The target is a TNase-like domain-containing protein.

Target sequence: MIVNVQPYNAIVVGKGYKCVSKFVFDGDTLKLDFKGFEFTARLQWIDTPETQNFKKSTEPAMLKHWAWAERAKTALMDLVYQKSIIAVPLEKDRFDRWVCDCYINRISAANNIQIQLCKAGLAVSYLPFGRHDFINRELVLLRGVITETANANRKKIGIWSEPNFILPADFKKLPYPSKPENQN

Starting nanobody, numbered sequentially along its chain: QWQLVESGGGLVQAGGSLRLSCTASGRTYYIDAMGWYRQTAGNEREWVAYINYEGDTDYADSVKGRFTISRDNAKNTVYLQMNSLKPEDTAVYYCAAGSGSDLSPELWKETASWGQGTPVTVSS

A model of the two together, with the target as the first chain:
């Protein structure tokens, strides 16, 4: 007997869903629950430092990056712990995660999780290439994450206080310089 | 932030089996990685096994194929099934938990908690 589970019928793109957080994977990815329906949410237009993936290293740059990844993860946990979260799902990515904008309690720039992480210097904004069809909520969010990333950098907050910190986008691309499959 | 309570240690003959358990209480929402370390007299704690929230596992070479780590996220409990025990496995076994997904010693200093340990003795 097959129980008909309809997770896609519970999700309408662009609609706000009142959720609770079940788990935080890293600073920009968490598991949310809407009335018993669990899904993985990836916070839109930000990157946080990458968590360690079972690899061991004594290189100071890697250790520093991973330490900031844990701080970003903890900050997200603190923001969402025992809070009502409004999640606005926008699309599924190639890893079957919902790209979402997330807000504590209600939709506003002041309550947006992505903006708060950028303000704390724990996330870096990135630009959506090729889009010209932003709605007002999206424009407010995009301006917020860009502005607060720049502010945190200027004030040396969070990752911006770390000398020679390897930014998330550059850290993800390190295989080119090192070719880690060959242990040398 | 959270407390860890270990159980299941004891005396066993070589070749035998033991199952260790560790249950977390308190602010368990923050736990990701859980694992086991062991310590013999006069030595530093040695990593044994690791499991994260998603169920990814890793083992020290000395225990691969003999030990199995598992967890029940709903109960905040991690298990270590120890088979084919050898006298060299004699140690105090410590449960560890942290909010990070990794076992780097430098990162564990910031987030890991430890239980009080459960002694395991494997007789010849």
């Amino acid at each position: 007997m097959i129980v008909n589970v309809q997770p896609y019928n519970a999700i309408v793109v662009g609609k706000g869903y009142k959720c609770v957080s079940k788990f935080v994977f890293d600073g920009d990815t968490l598991k949310l629950d809407f009335k018993g329906f669990e899904f993985t949410a990836r916070l839109q237009w930000i990157d946080t430092p990458e968590t360690q993936n079972f690899k061991k290293s004594t290189e100071p740059a890697m250790l520093k990056h991973w330490a900031w990844a844990e701080r970003a993860k903890t900050a997200l946990m603190d923001l969402v712990y025992q809070k009502s979260i409004i999640a606005v799902p926008l699309e599924k990515d190639r890893f079957d995660r919902w790209v979402c904008d997330c807000y504590i309690n209600r939709i506003s720039a002041a309550n947006n999780i992505q903006i708060q992480l950028c303000k704390a210097g724990l996330a870096v904004s990135y630009l959506p290439f090729g889009r010209h069809d932003f709605i007002n909520r999206e424009l407010v969010l995009l301006r917020g994450v860009i502005t607060e990333t720049a502010n945190a950098n200027r004030k040396k907050i969070g990752i911006w206080s770390e000398p020679n910190f390897i930014l998330p986008a550059d850290f993800k691309k390190l295989p080119y310089p090192s070719k880690p499959e060959n242990q040398n | 932030q959270w407390q860890l309570v270990e159980s299941g240690g004891g005396l066993v003959q070589a070749g035998g089996s033991l199952r260790l358990s560790c249950t977390a209480s308190g602010r368990t929402y923050y736990i990701d990685a859980m694992g086991w370390y062991r310590q013999t007299a006069g030595n530093e704690r040695e990593w044994v096994a690791y499991i994260n929230y998603e169920g990814d596992t890793d083992y020290a070479d000395s225990v691969k194929g003999r030990f199995t780590i598992s967890r029940d996220n709903a109960k905040n409990t991690v298990y270590l099934q120890m088979n084919s025990l050898k006298p060299e496995d004699t140690a105090v076994y410590y449960c560890a938990a942290g909010s990070g997904s990794d076992l780097s010693p430098e990162l564990w200093k910031e987030t890991a908690s430890w239980g009080q340990g459960t002694p395991v003795t494997v007789s010849s």

Every structure and outcome here is computed, and none has been tested in the laboratory.

What happens when the nanobody's Tyr30 changes to Lys and Ser99 to Gly?

Prediction: The design scores far below the starting sequence, which remains the parent, the best design so far and the basis for the next. In the parent, Tyr30 of CDR1 lies against the target's Met77, Asp78 and Tyr81 and hydrogen-bonds to Asp78, while the backbone of Ser99 in CDR3 bonds to target Lys73. The model cannot place the variant reliably, and the effects of the two changes cannot be separated.

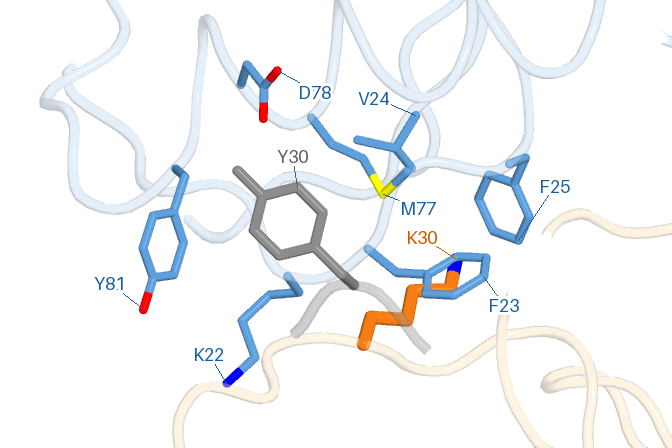
Tyr30 to Lys, overlaid on the parent's pose, with the old side chain gray, the new one orange and target residues, including Met77, Asp78 and Tyr81, blue. Throughout, dashed lines are the polar contacts of just the one model drawn; the discussion ignores those that don't recur across predictions.

What about Tyr30 to Phe together with Tyr53 to Phe?

Prediction: The pair is expected to be very damaging. Both aromatic rings survive, including the one at CDR2 position 53 that rests on target Phe23 in the parent, yet no dependable pose emerges. Phe lacks the hydroxyl that Tyr30 can offer target Asp78, which may matter, but the missing hydroxyl at 53 could also be responsible.

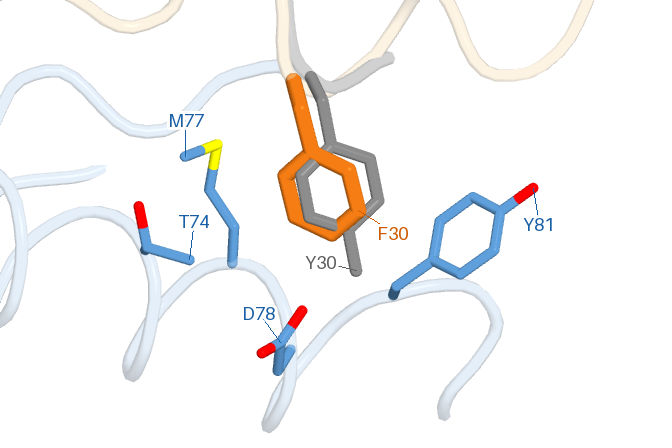
Tyr30 to Phe, overlaid on the parent's pose beside target Met77, Asp78 and Tyr81.

How does Tyr53 to Ala fare alone?

Prediction: By the model, this design is much less likely to bind. Ala leaves only a methyl group where a ring met target Phe23, and the nanobody's placement becomes uncertain. This suggests that Tyr53 anchors the interface.

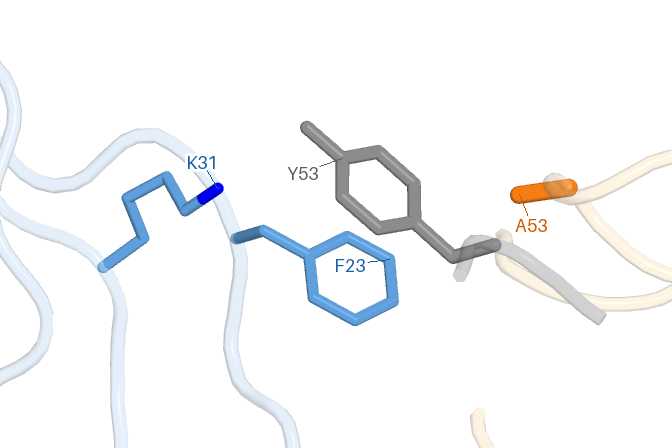
Tyr53 to Ala, with target Phe23 and Lys31.

What follows from changing Asp102 to Asn and Leu103 to Gln in CDR3?

Prediction: The modelled interface improves, and this design becomes the parent. Asp102 sat against target Gln52, close to the like charge of Glu70, whereas neutral Asn only grazes both. Leu103 had no lasting contact, but Gln lies against target Asn53 and Phe54 and hydrogen-bonds to the Phe54 backbone. Relief of repulsion, the added bond or both could explain the gain.

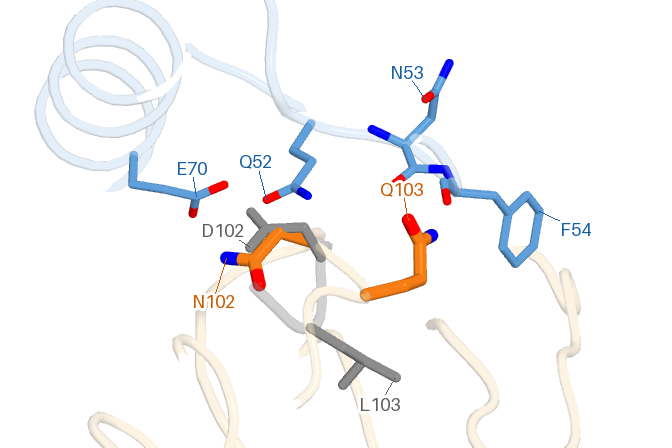
Asp102 to Asn and Leu103 to Gln, with target Gln52, Asn53, Phe54 and Glu70.

What if Tyr30 changes to Thr and Ser99 to Lys?

Prediction: Binding is predicted to be far worse, with no settled pose. Thr is probably too short to reproduce the tyrosine's contacts with target Asp78 and Tyr81, and Lys99 would bring a positive charge near target Lys73. Either could be the cause.

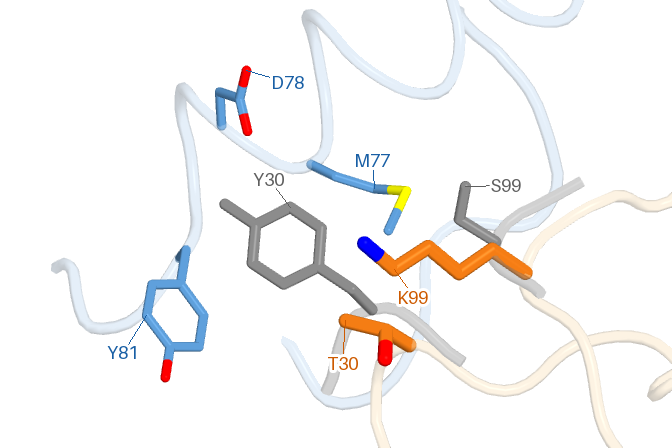
Tyr30 to Thr and Ser99 to Lys, with target Met77, Asp78 and Tyr81.

How do Tyr30 to Asn, Asp32 to Tyr and Gln103 to Leu work together?

Prediction: The design scores below the parent. Asn30 trades target Asp78 and Tyr81 for Phe23 and Val24, bonding to the Val24 backbone and still touching Met77. In the same loop, Tyr32 stays on target Phe23 but cannot form the aspartate's salt bridge with Lys73. Leu103 lets go of target Asn53 and Phe54. Elsewhere, Ser101 reaches target Thr51, and Tyr29 no longer nestles against target Ser21 and Lys22. The losses apparently outweigh the gains.

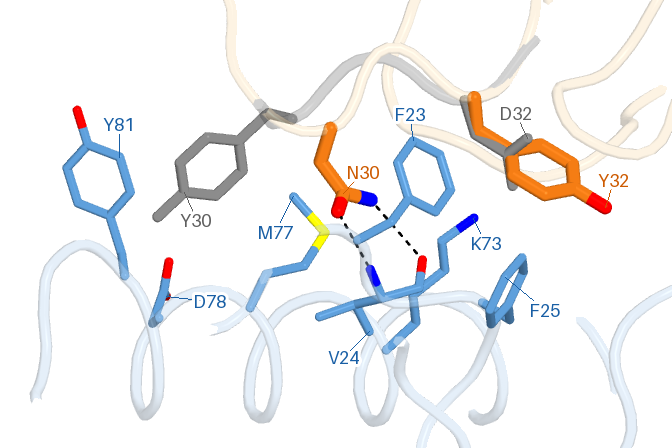
Tyr30 to Asn and Asp32 to Tyr, with target Phe23, Val24, Lys73 and Met77.

What is the effect of Asp32 to Glu with Tyr50 to Met?

Prediction: These changes are computed to be severely damaging, leaving no trustworthy pose. Glu keeps the negative charge, but its extra length may fit poorly beside target Phe23 and Lys73. Met, meanwhile, removes a CDR2 ring that leaned on target Phe54. Neither change can be singled out.

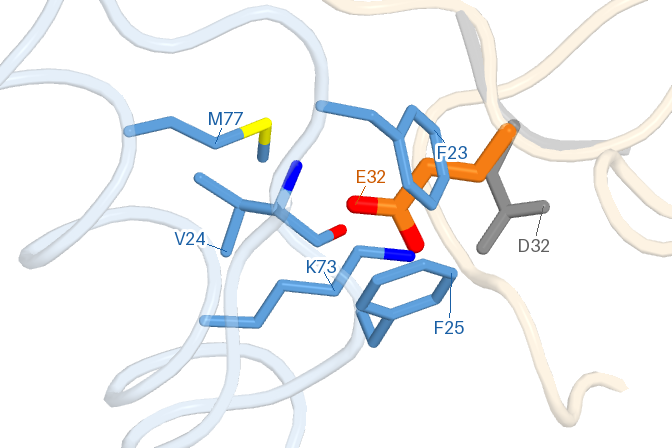
Asp32 to Glu, overlaid on the parent's pose near target Phe23, Lys73 and Met77.

What does Tyr30 to Asn do by itself?

Prediction: It is predicted to bind better and is carried forward. Asn30 gives up the tyrosine's hold on target Asp78 and Tyr81, settles against Phe23, Val24 and Met77, and hydrogen-bonds to the Val24 backbone. A short amide seems well suited to this exposed stretch of strand. Tyr29 leaves target Ser21 and Lys22 to bond with the Met77 backbone, and Ser99 also meets that methionine. The earlier setback with Asn30 therefore points to the changes that accompanied it.

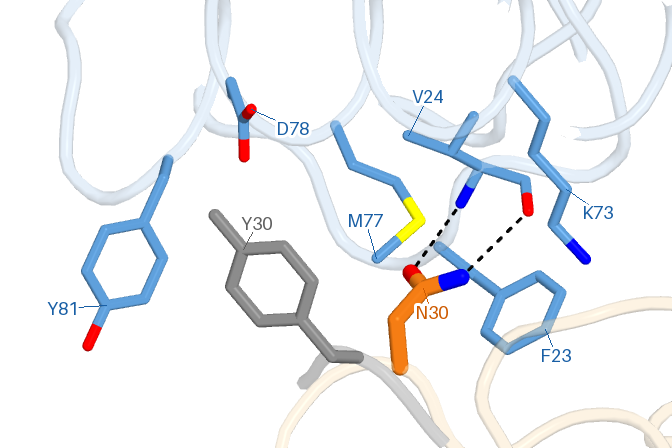
Tyr30 to Asn, with target Phe23, Val24, Met77, Asp78 and Tyr81.

What happens with Tyr53 to Asn and Asp56 to Asn in CDR2?

Prediction: The design falls far below the parent, and the model finds no convincing placement. In the parent, Tyr53 covers target Phe23 and Phe25, while Asp56 touches target Phe54. A small polar amide is probably a poor replacement for the ring, in keeping with the Ala result, though Asn56 may contribute.

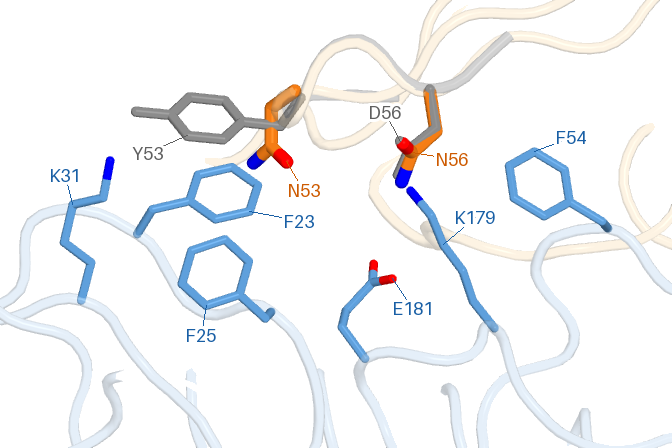
Tyr53 to Asn and Asp56 to Asn, overlaid on the parent's pose near target Phe23, Phe25 and Phe54.

How about Asp56 to Ser, Ser101 to Tyr and Asn102 to Asp?

Prediction: The modelled interface deteriorates sharply, and the pose shifts. Ser101 in CDR3 bonded to target Glu70 through both backbone and side chain, whereas bulky Tyr merely brushes Gln52 and Glu70. Asp102 skims target Gln52 and returns a negative charge to this loop, while Ser56 still touches target Phe54. Tyr29 swaps its bond to target Met77 for one to Ser21, and Ser99 leaves that methionine. Losing the Ser101 bonds is a plausible cause, though it is not isolated.

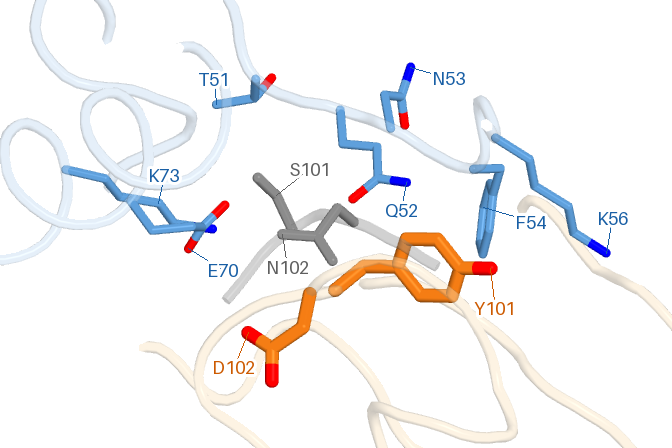
Ser101 to Tyr and Asn102 to Asp, with target Thr51, Gln52, Glu70 and Lys73.

What comes of Asp58 to Ile, Asn102 to Ser and Gln103 to Trp?

Prediction: The design scores about level with the parent, which is retained. Ile58 in CDR2 touches target Phe54 as Asp did. Asn102 and Gln103 make only glancing contacts in this parent. In their place, Ser102 hydrogen-bonds to target Glu70, and Trp103 rests on target Phe54 while its backbone bonds to Gln52 and Asn53. The contacts do not explain why these additions bring no net gain.

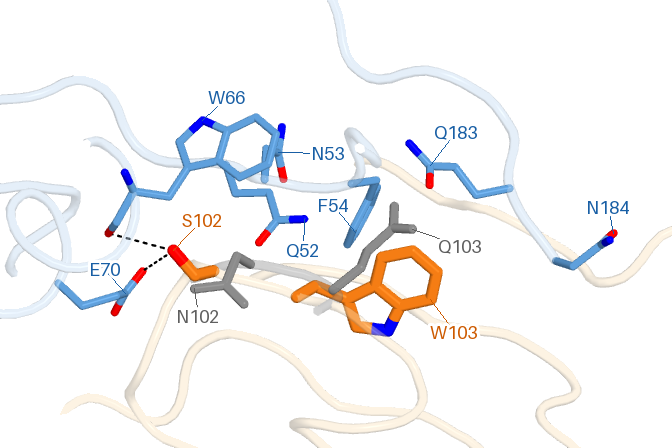
Gln103 to Trp and Asn102 to Ser, with target Gln52, Asn53, Phe54 and Glu70.

What if Asp32 changes to Tyr and Asp56 to Val?

Prediction: The model rates binding as far less likely. Val56 preserves the contact with target Phe54. Tyr32 stays on target Phe23 and adds a hydrogen bond to target Asn53, but the salt bridge to Lys73 disappears. Tyr29 again switches its bond from target Met77 to Ser21, and Ser99 loses touch with the methionine. The new neutral bond seems not to make up for the charge pair.

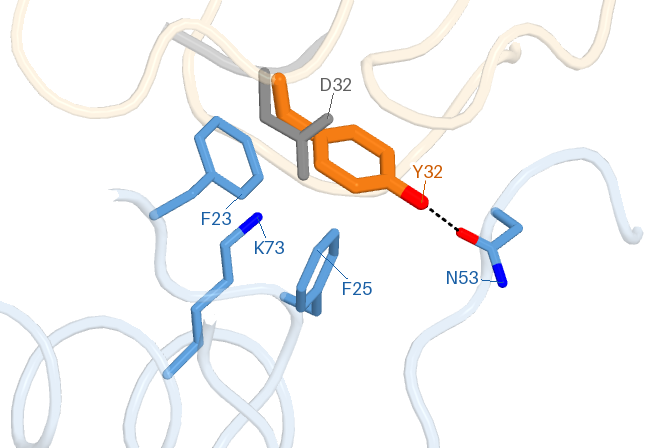
Asp32 to Tyr, with target Phe23, Phe25, Asn53 and Lys73.

How does Asp32 to Phe fare alongside Ser99 to Thr?

Prediction: This design is expected to bind worse. Like Ser, Thr99 bonds through its backbone to target Lys73 and touches Met77. Phe32 keeps the contact with target Phe23 but forfeits the salt bridge, and Tyr29 loses its bond to the target's Met77 backbone. The missing charge is again the likelier explanation.

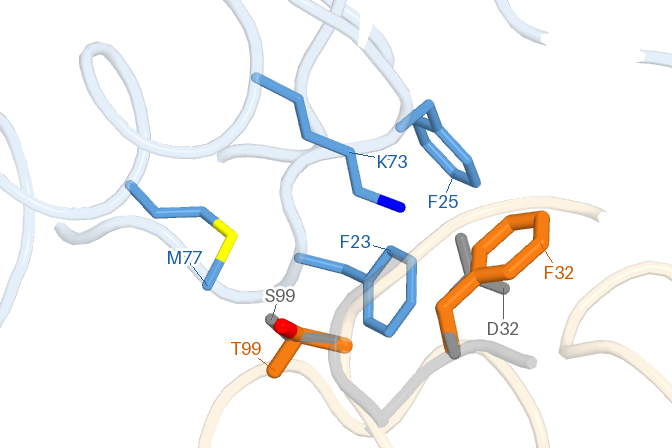
Ser99 to Thr and Asp32 to Phe, with target Phe23, Lys73 and Met77.

What results from Tyr29 to Phe, Asp56 to Tyr and Gln103 to Leu?

Prediction: The combination is predicted to be advantageous and becomes the parent. Phe29 in CDR1 loses the bond to the target's Met77 backbone but lies against Ser21 as well as Met77 and Tyr81, so a plain ring appears sufficient. Tyr56 leaves target Phe54 and finds no stable partner. Where Gln made only light contact, Leu103 fits against target Asn53 and Phe54, with a backbone-to-backbone bond to Asn53. Leu had no such hold in earlier designs, so its fit probably depends on its surroundings. No single change can take the credit.

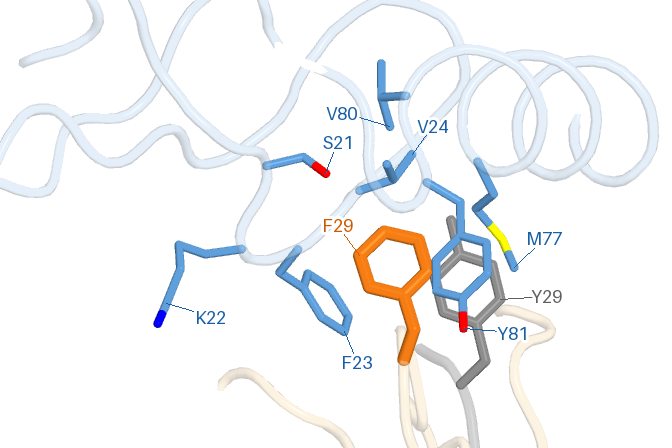
Tyr29 to Phe, with target Ser21, Met77, Val80 and Tyr81.

What does Tyr53 to Val do?

Prediction: The design scores far below the parent. Tyr53 spanned target Phe23 and Phe25 and hydrogen-bonded to Lys31, while Val reaches only Phe23. Phe29 also slips off target Ser21, and Leu103 no longer lies against target Asn53. Hydrophobic character alone seems insufficient without the tyrosine's reach.

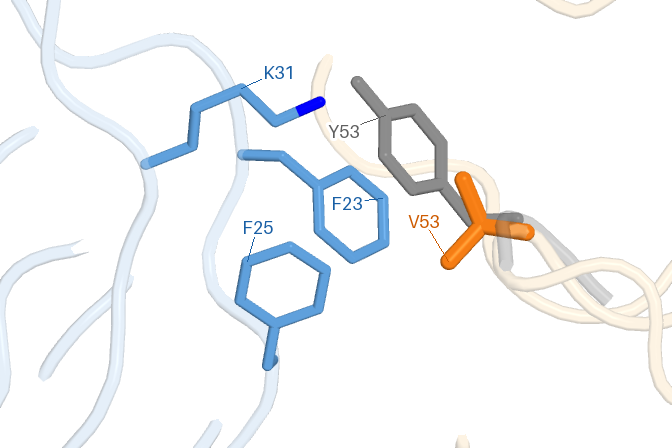
Tyr53 to Val, with target Phe23, Phe25 and Lys31.

What about Tyr53 to Gln with Leu103 to Val?

Prediction: The modelled interface deteriorates greatly. Gln53 retains target Phe23 but loses Phe25 and Lys31, and the nanobody's neighbouring Glu54 also leaves Phe25. Val103 touches target Gln52 instead of Asn53 and Phe54, and the backbone bond is gone. Both patches lose contacts, so both changes may contribute.

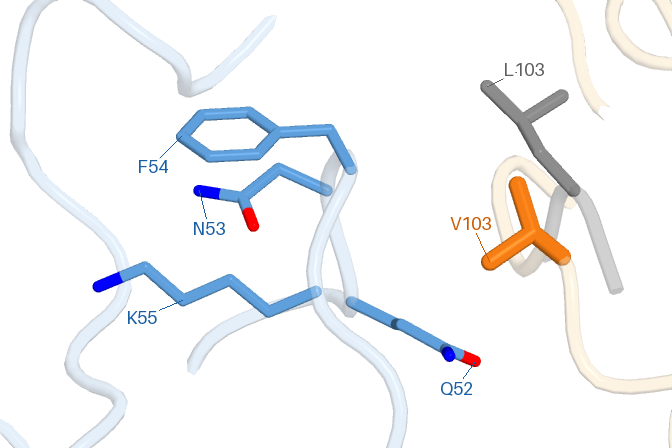
Leu103 to Val, with target Gln52, Asn53, Phe54 and Lys55.

What happens when Asp32 changes to Tyr and Asn102 to Arg?

Prediction: By the model, the design is far less likely to bind, and its pose is too uncertain to interpret. Tyr removes the charge that pairs with target Lys73, and long, positive Arg replaces an amide bonded to target Gln52. The result agrees with the other losses of Asp32, though the share due to Arg is unknown.

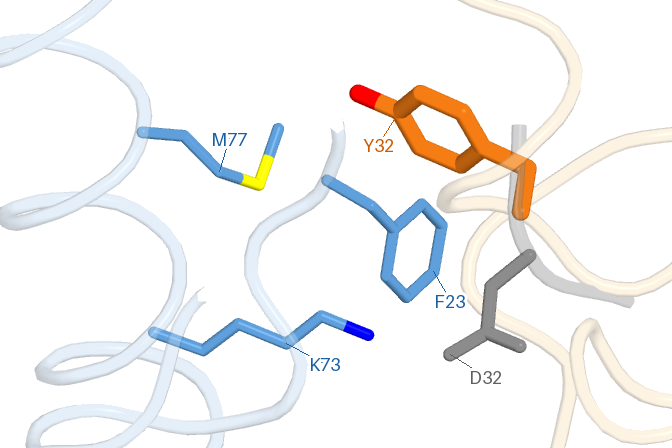
Asp32 to Tyr, overlaid on the parent's pose near target Phe23, Lys73 and Met77.

The best design overall scores far above the start and differs from it by Tyr29 to Phe, Tyr30 to Asn, Asp56 to Tyr and Asp102 to Asn, with position 103 back at its original Leu.

Its sequence: QWQLVESGGGLVQAGGSLRLSCTASGRTFNIDAMGWYRQTAGNEREWVAYINYEGYTDYADSVKGRFTISRDNAKNTVYLQMNSLKPEDTAVYYCAAGSGSNLSPELWKETASWGQGTPVTVSS

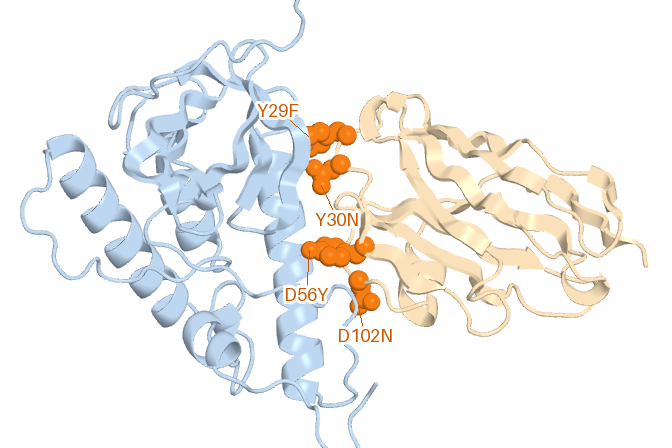
The whole final complex, with the target pale blue, the nanobody pale orange and side chains that differ from the start as orange spheres.

What does this target want from a binder?

The predictions favor covering the target strand from Phe23 to Phe25. That calls for Tyr at binder position 53, spanning both rings and bonding to target Lys31, with Glu54 beside it. It also calls for Asn at 30, bonding to the target's Val24 backbone, and Asp at 32, touching target Phe23 while pairing with Lys73. Nearby, an aromatic ring at 29 suits target Met77 and Tyr81.

In CDR3, the model prefers a small Ser at 99, next to target Lys73 and Met77, and another at 101, bonding to target Glu70 and Lys73. Position 102 does best neutral and polar, as Asn or Ser. Position 103 seems to need enough reach to meet target Asn53 and Phe54, which Leu, Gln and Trp each manage in some settings.

The predictions argue most directly against shrinking Tyr53. With less certainty, because these changes only appear alongside others, they also disfavor replacing Asp32, even with Glu, putting Lys, Phe or Thr at 30, putting Gly or Lys at 99, adding bulk at 101 or placing a charge at 102.